Designing an antibody against a cyanobacterial DUF190 protein

A histidine, the second of two adjacent ones in a surface loop, stands out at this site on a DUF190 domain-containing protein from Cyanophyceae. In the starting antibody Fv, both variable domains close around it. All structures and outcomes here are computed predictions, unverified by measurement.

Target: MIWQQLTIYIGESDRWHHQPLYTALIELARKQGLPGATATRAIAGFGKHSTIHTTHLLELSSDLPVVVTIIDRGEAISQFLPLVREMVKDGLVTLHTVEVLHHAPTS

Starting Fv: VH: QVQLQQSGAELMKPGASVKISCKATGYTFLLHSIEWVKQRPGHGLEWIGEIVIGVGIVHYNEKFKGKATFTADKSSNTAYMQLSSLTSEDSAVYYCARSNDEDPETLAYWGQGTSVTVSS VL: DIKMTQSPSSMYASLGERVTITCKASQDISKYLNWFQQKPGKSPKTLIYRSDKLEDGVPSRFSGSGSGQDYSLTISSLEYEDMGIYYCLQLYSQPPTFGSGTKLEIK

Structure prediction before any mutation:
Amino acid sequence: MIWQQLTIYIGESDRWHHQPLYTALIELARKQGLPGATATRAIAGFGKHSTIHTTHLLELSSDLPVVVTIIDRGEAISQFLPLVREMVKDGLVTLHTVEVLHHAPTS
Amino acid sequence: QVQLQQSGAELMKPGASVKISCKATGYTFLLHSIEWVKQRPGHGLEWIGEIVIGVGIVHYNEKFKGKATFTADKSSNTAYMQLSSLTSEDSAVYYCARSNDEDPETLAYWGQGTSVTVSS
Amino acid sequence: DIKMTQSPSSMYASLGERVTITCKASQDISKYLNWFQQKPGKSPKTLIYRSDKLEDGVPSRFSGSGSGQDYSLTISSLEYEDMGIYYCLQLYSQPPTFGSGTKLEIK
């Protein structure tokens, strides 16, 4: 059984239908039955928006990067990924294999 | 020019179901959500929920889960809201609405409203 | 849910008077606030979005301001056509929630 980590790099101020995008991603993962999703706020960073010179300066703003991490079996990640692609327009999404050493069983 | 044309007034019996339509013209239907709002005198305005047309995702206000069901017909550019198990508390004017083009966090274009009256 | 406390519930004002209507959110809504006007028997007409941005076709005598939890709508010089009920709406968090309305009458 192959486990994968889906890592989603977005801005704290990114929005999805009346909520923060990171919240929407976590809630969608919960609704899809994934075992967990974690949002981590960066203390500094920059991305595609800062290279455009017209959006925000990540070193100086309240719009810091947020990293959403989802770890699940590869089959479950594959089913979730199309929704992530629709929701994340300007962020980076990466995928890599992980070795899970311990997990709580889900019912 | 963006227009949302809703179906006409409905007089309904308790326990029945009603389906309200919202026909969108003047824009690409798939690119915007359709949101639904209830207005009842004495209870103000309430957001019922939305349908994200392009991906088919629906969001319901928890208060209306089980009461309202959203669908859309992409071929006719029409969104629908079905209200089930009608009671007198469902008597209201129902609006559909859409954001403006600058900020998706708006209700900028409004349908004309559909009055639903549930007889006692 | 975010509670929107709107005041006053009703008011009388004279033609040409400066009118201010306020809306307080139960938490920070980061300027995701609309103002709209509704006349009897008519659908809502949105005046202001994102706290302070004027919708197309809305007279410049209307303006919005505020941040955090505290927001206001100002009519710089009241005209007869401005009679109606004014509502605020937060779109920051699901479910979006409305203020209870301010009925504006000309004396």

Binder residues carry the prefix H: (heavy chain) or L: (light chain) and are numbered sequentially along each chain. Target residues have no prefix. The histidine is H18, in the loop from S13 to Q19, and nearby helices present E27, L28, K31, P82, L83, E86 and M87.

Mutant 1. With E to Q at position H:105, the predicted interface is likely worse than that of the starting design. The glutamate, in CDR-H3, forms a salt bridge with R15 and hydrogen bonds to the side chain and backbone of H18. Its charge may help in this starting pose, but the glutamine mutant cannot be placed reliably, so the cause is uncertain.

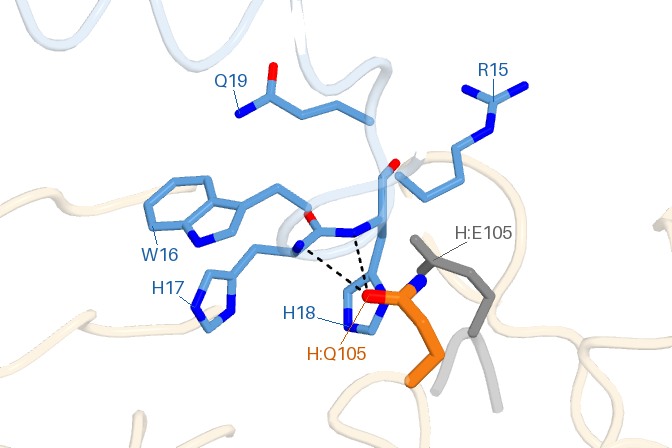
E to Q at H:105 beside target residues R15 to Q19, with the old side chain gray, the new one orange and the target blue. Here and below, any dashes link polar atoms that lie close in one sampled model; only those that persist from model to model count as bonds in the text.

Mutant 2. The binder bearing E to G at position H:35 is predicted to engage the target less tightly than the starting design. This CDR-H1 glutamate lies against H18 and hydrogen bonds to it. Glycine has no side chain for either role, and the model finds no dependable pose, suggesting that H18 needs its polar partner.

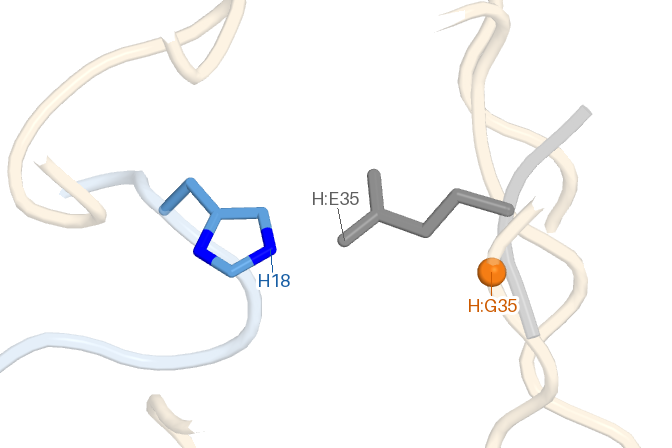
E to G at H:35, with target residue H18.

Mutant 3. Predicted binding with F to R at position H:29 improves. The CDR-H1 phenylalanine makes no lasting contact, whereas arginine rests against E86, despite the like charge of K89 nearby. The pose shifts: H:L30 now packs against P82 and L83, and its backbone hydrogen bonds to E86. H:V52 leaves H17, and H:E105 gives up its salt bridge and its packing on H18. The added hold on the helix seems to outweigh these losses, and this becomes the best design so far.

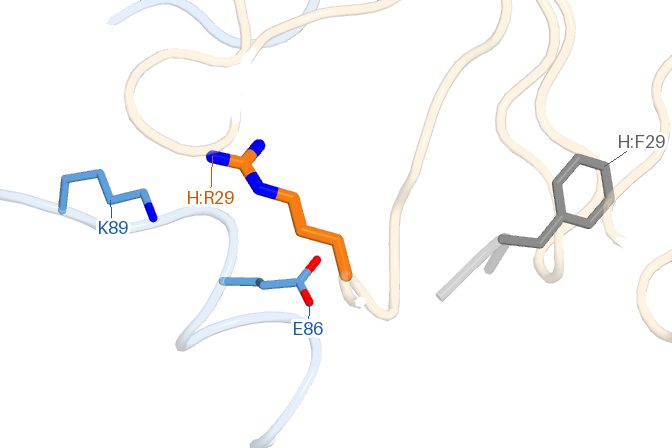
F to R at H:29 near E86 and K89, with the old binder laid onto the new pose.

Mutant 4. For Y to N at position L:32, the prediction is essentially no difference. The CDR-L1 tyrosine packs against R15, which the smaller asparagine only grazes. That packing appears dispensable, but with no gain the tyrosine stays.

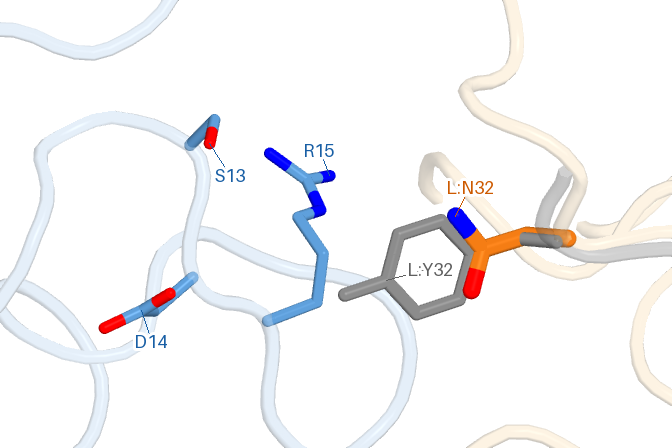
Y to N at L:32, with S13, D14 and R15.

Mutant 5. With Y to F at position L:92, the modelled interface is likely about as good as that of the best design so far. Both CDR-L3 residues pack against R15 and hydrogen bond to it through their backbone, so the hydroxyl seems unnecessary. H:P104 loses contact with W16, and the mutation is not kept.

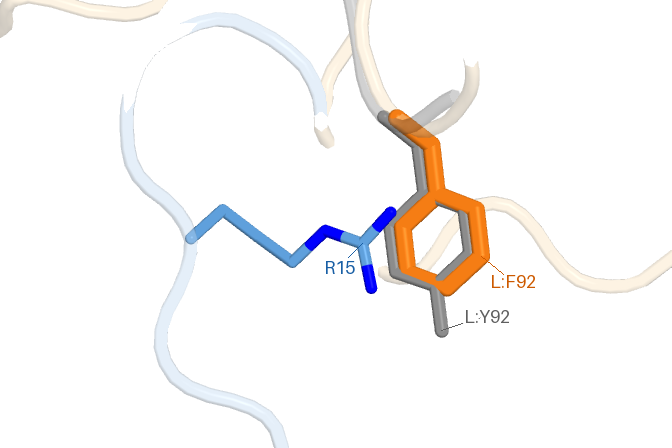
Y to F at L:92, with R15.

Mutant 6. The binder bearing L to F at position H:31 and E to Y at position H:105 is predicted to engage far less tightly. The leucine sits among W16, L28, L83 and M87. Phenylalanine keeps most of these and touches E86, but loses L28 and the backbone hydrogen bond to E86. At H:105, glutamate hydrogen bonds to H18 and the backbone of W16 to H18, while tyrosine makes no stable contact. H:P104 also leaves W16. The rings may be too bulky, though neither mutation can be blamed alone.

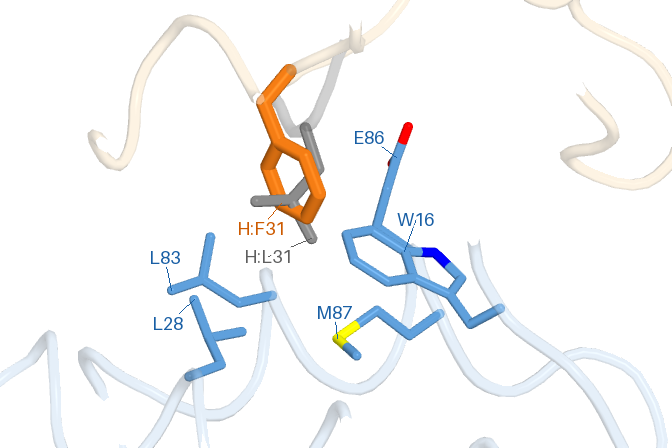
L to F at H:31, with W16, L28, L83, E86 and M87.

Mutant 7. Predicted binding with H to Y at position H:59 worsens. The CDR-H2 histidine hydrogen bonds to E27. Tyrosine keeps that bond and adds packing and a hydrogen bond with Q19. However, H:I57 loses L28, and H:E105 loses its packing on R15 and its bond to the W16 backbone. The larger ring apparently gains locally at its neighbours' expense.

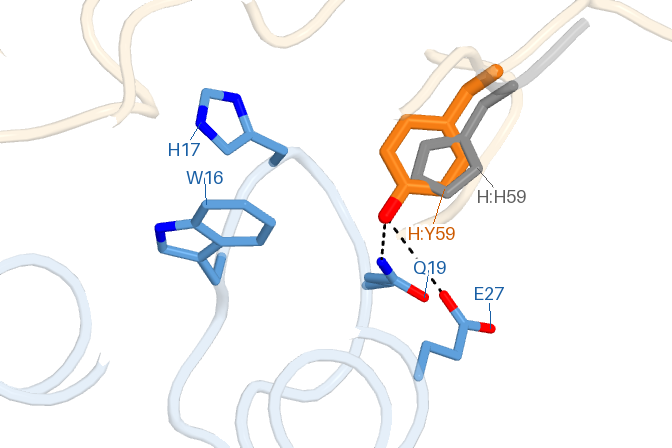
H to Y at H:59, with W16, H17, Q19 and E27.

Mutant 8. For R to F at position H:29 with E to S at position H:105, the prediction is worse binding. Restoring phenylalanine removes the contact with E86, and H:L30 lets go of the helix. Serine still bonds to the backbone of H17 and H18 but lacks the glutamate's other contacts. H:V52 regains H17 and L:Y92 adds a hydrogen bond to R15. The pattern largely reverses mutant 3, so serine's own effect is unclear.

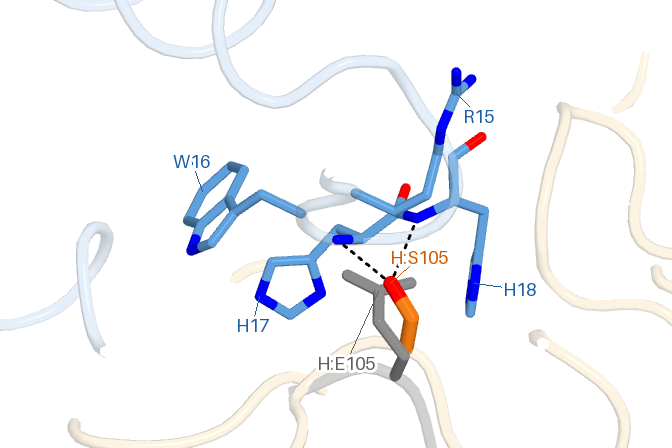
E to S at H:105, with R15, W16, H17 and H18.

Mutant 9. With Y to M at position L:32 and S to R at position L:93, the predicted interface is likely on a par with the best design so far. Methionine loses the packing on R15, and arginine, like serine, only brushes R15 and H18. H:E50 loses H17, while H:R29 is no longer close to K89. These changes may be minor or may cancel, and neither mutation is kept.

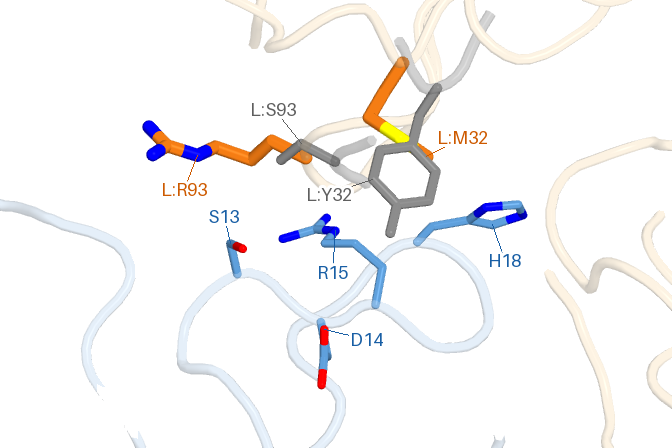
Y to M at L:32 and S to R at L:93, with S13, D14, R15 and H18.

Mutant 10. The binder bearing L to Y at position H:30 and I to T at position H:57 is expected to engage less tightly. Tyrosine retains L83 and the backbone bond to E86 but stops packing against P82 and E86. In CDR-H2, isoleucine covers E27, L28 and K31, whereas threonine scarcely reaches K31. Lost packing on the helices probably outweighs a new hydrogen bond from L:Y92 to R15, but the two mutations cannot be separated.

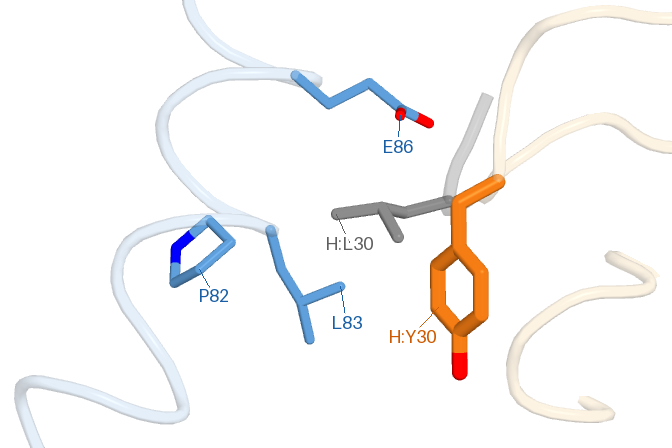
L to Y at H:30, with P82, L83 and E86.

Mutant 11. Predicted binding with D to E at position H:101 and S to Y at position L:93 holds. Old and new residues alike sit at the fringe, H:101 near K89 and L:93 near R15 and H18. L:Q94 loses a backbone hydrogen bond with H18 at no evident cost. Neither mutation is carried forward.

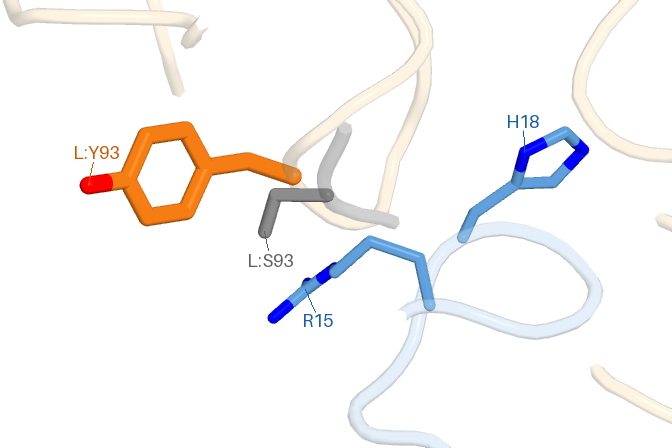
S to Y at L:93, with R15 and H18.

Mutant 12. For H to T at position H:59, the prediction is worse binding. Threonine loses the hydrogen bond to E27, and H:I57 stops packing against that residue. Together with mutant 7, this suggests that histidine is well sized to reach E27 without disturbing its neighbours.

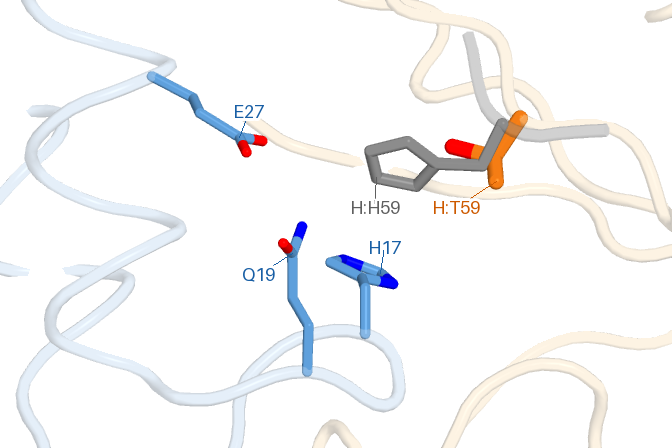
H to T at H:59, with H17, Q19 and E27.

Mutant 13. With D to F at position H:101, the modelled interface is likely equal to that of the best design so far. Both residues make only glancing contact with K89, which probably explains why exchanging a charge for a ring matters so little. Aspartate stays.

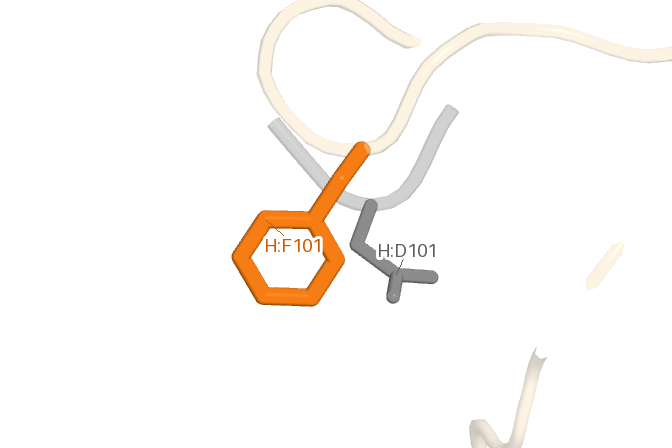
D to F at H:101, with no target residue close enough to be drawn.

Mutant 14. The binder bearing E to N at position H:105 is predicted to engage more tightly than the best design so far, and replaces it. Asparagine gives up the bond to the H18 side chain and the packing on H17, but extends the backbone hydrogen bonding to R15, so that it spans R15 to H18. The H:P104 backbone gains a bond to H17, while H:E50 stops packing there. With the salt bridge already gone in this pose, a short amide that both donates and accepts hydrogen bonds seems to suit the loop better.

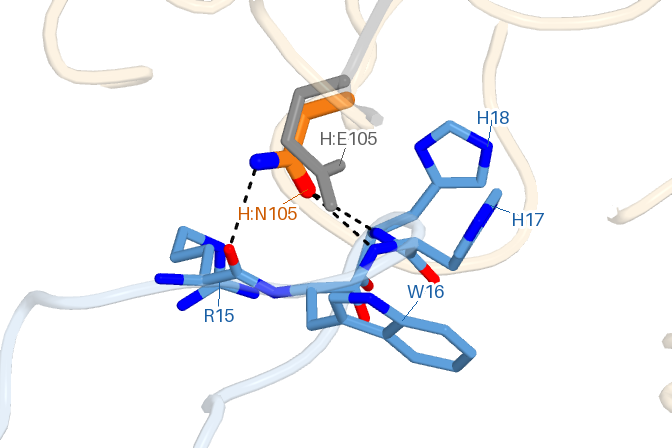
E to N at H:105, with R15, W16, H17 and H18.

Mutant 15. Predicted binding with E to Y at position H:50 and L to G at position L:91 improves. In CDR-H2, tyrosine trades the glutamate's hydrogen bond to H17 for packing against it and a bond to Q19. In CDR-L3, glycine loses the packing on H18 but keeps the backbone bond. H:S33 and H:E35 gain hydrogen bonds to H17 and H:W47 packs against H18, while H:V55 leaves L28. The histidines may settle better between the chains, though the credit cannot be divided. Both mutations are kept.

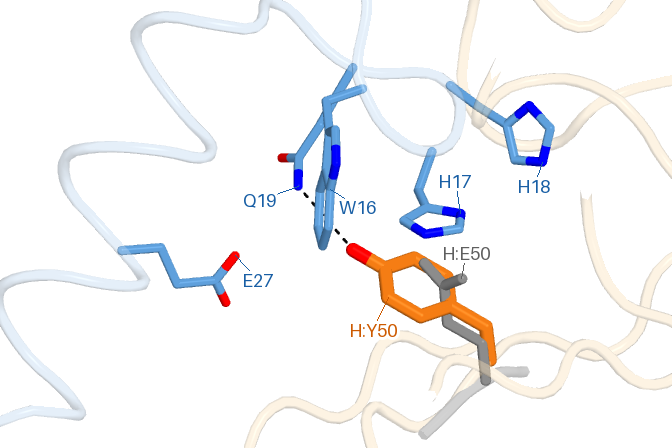
E to Y at H:50, with W16, H17, H18, Q19 and E27.

Mutant 15 is the best design overall, carrying H:R29, H:Y50, H:N105 and L:G91. Its interface is modelled with confidence and is predicted to be far better than the starting one.

Final Fv: VH: QVQLQQSGAELMKPGASVKISCKATGYTRLLHSIEWVKQRPGHGLEWIGYIVIGVGIVHYNEKFKGKATFTADKSSNTAYMQLSSLTSEDSAVYYCARSNDEDPNTLAYWGQGTSVTVSS VL: DIKMTQSPSSMYASLGERVTITCKASQDISKYLNWFQQKPGKSPKTLIYRSDKLEDGVPSRFSGSGSGQDYSLTISSLEYEDMGIYYCLQGYSQPPTFGSGTKLEIK

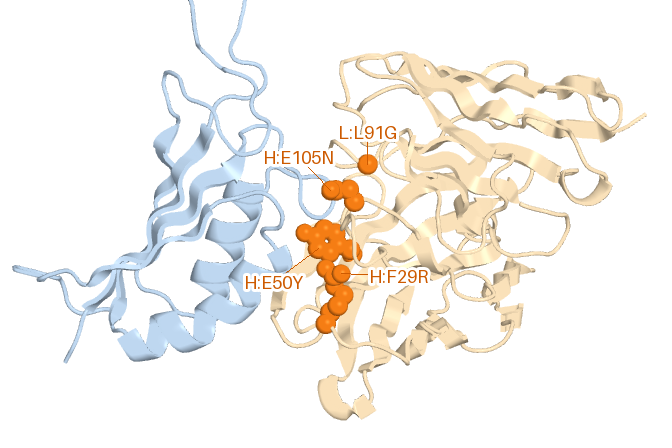
The final complex, with the target pale blue, the binder pale orange and side chains that differ from the start as orange spheres.

The predictions favor a binder that holds both the histidine loop and the neighbouring helices. On the loop, they favor asparagine at H:105 to bond with the backbone and glutamate at H:35 to bond with H17 and H18. Tyrosine at H:50 and glycine at L:91 are favored as a pair, with H:W47, L:Q94 and L:P96 enclosing H18. On the helices, they favor arginine at H:29 against E86, histidine at H:59 for E27, and aliphatic side chains at H:30, H:31 and H:57, although these last were changed only in double mutants. L:32, L:92, L:93 and H:101 tolerate the substitutions tried without predicted gain. The changes to avoid are removing the side chain at H:35, placing tyrosine or threonine at H:59, using glutamine at H:105 in the starting pose, and putting rings at H:31 and H:105 together.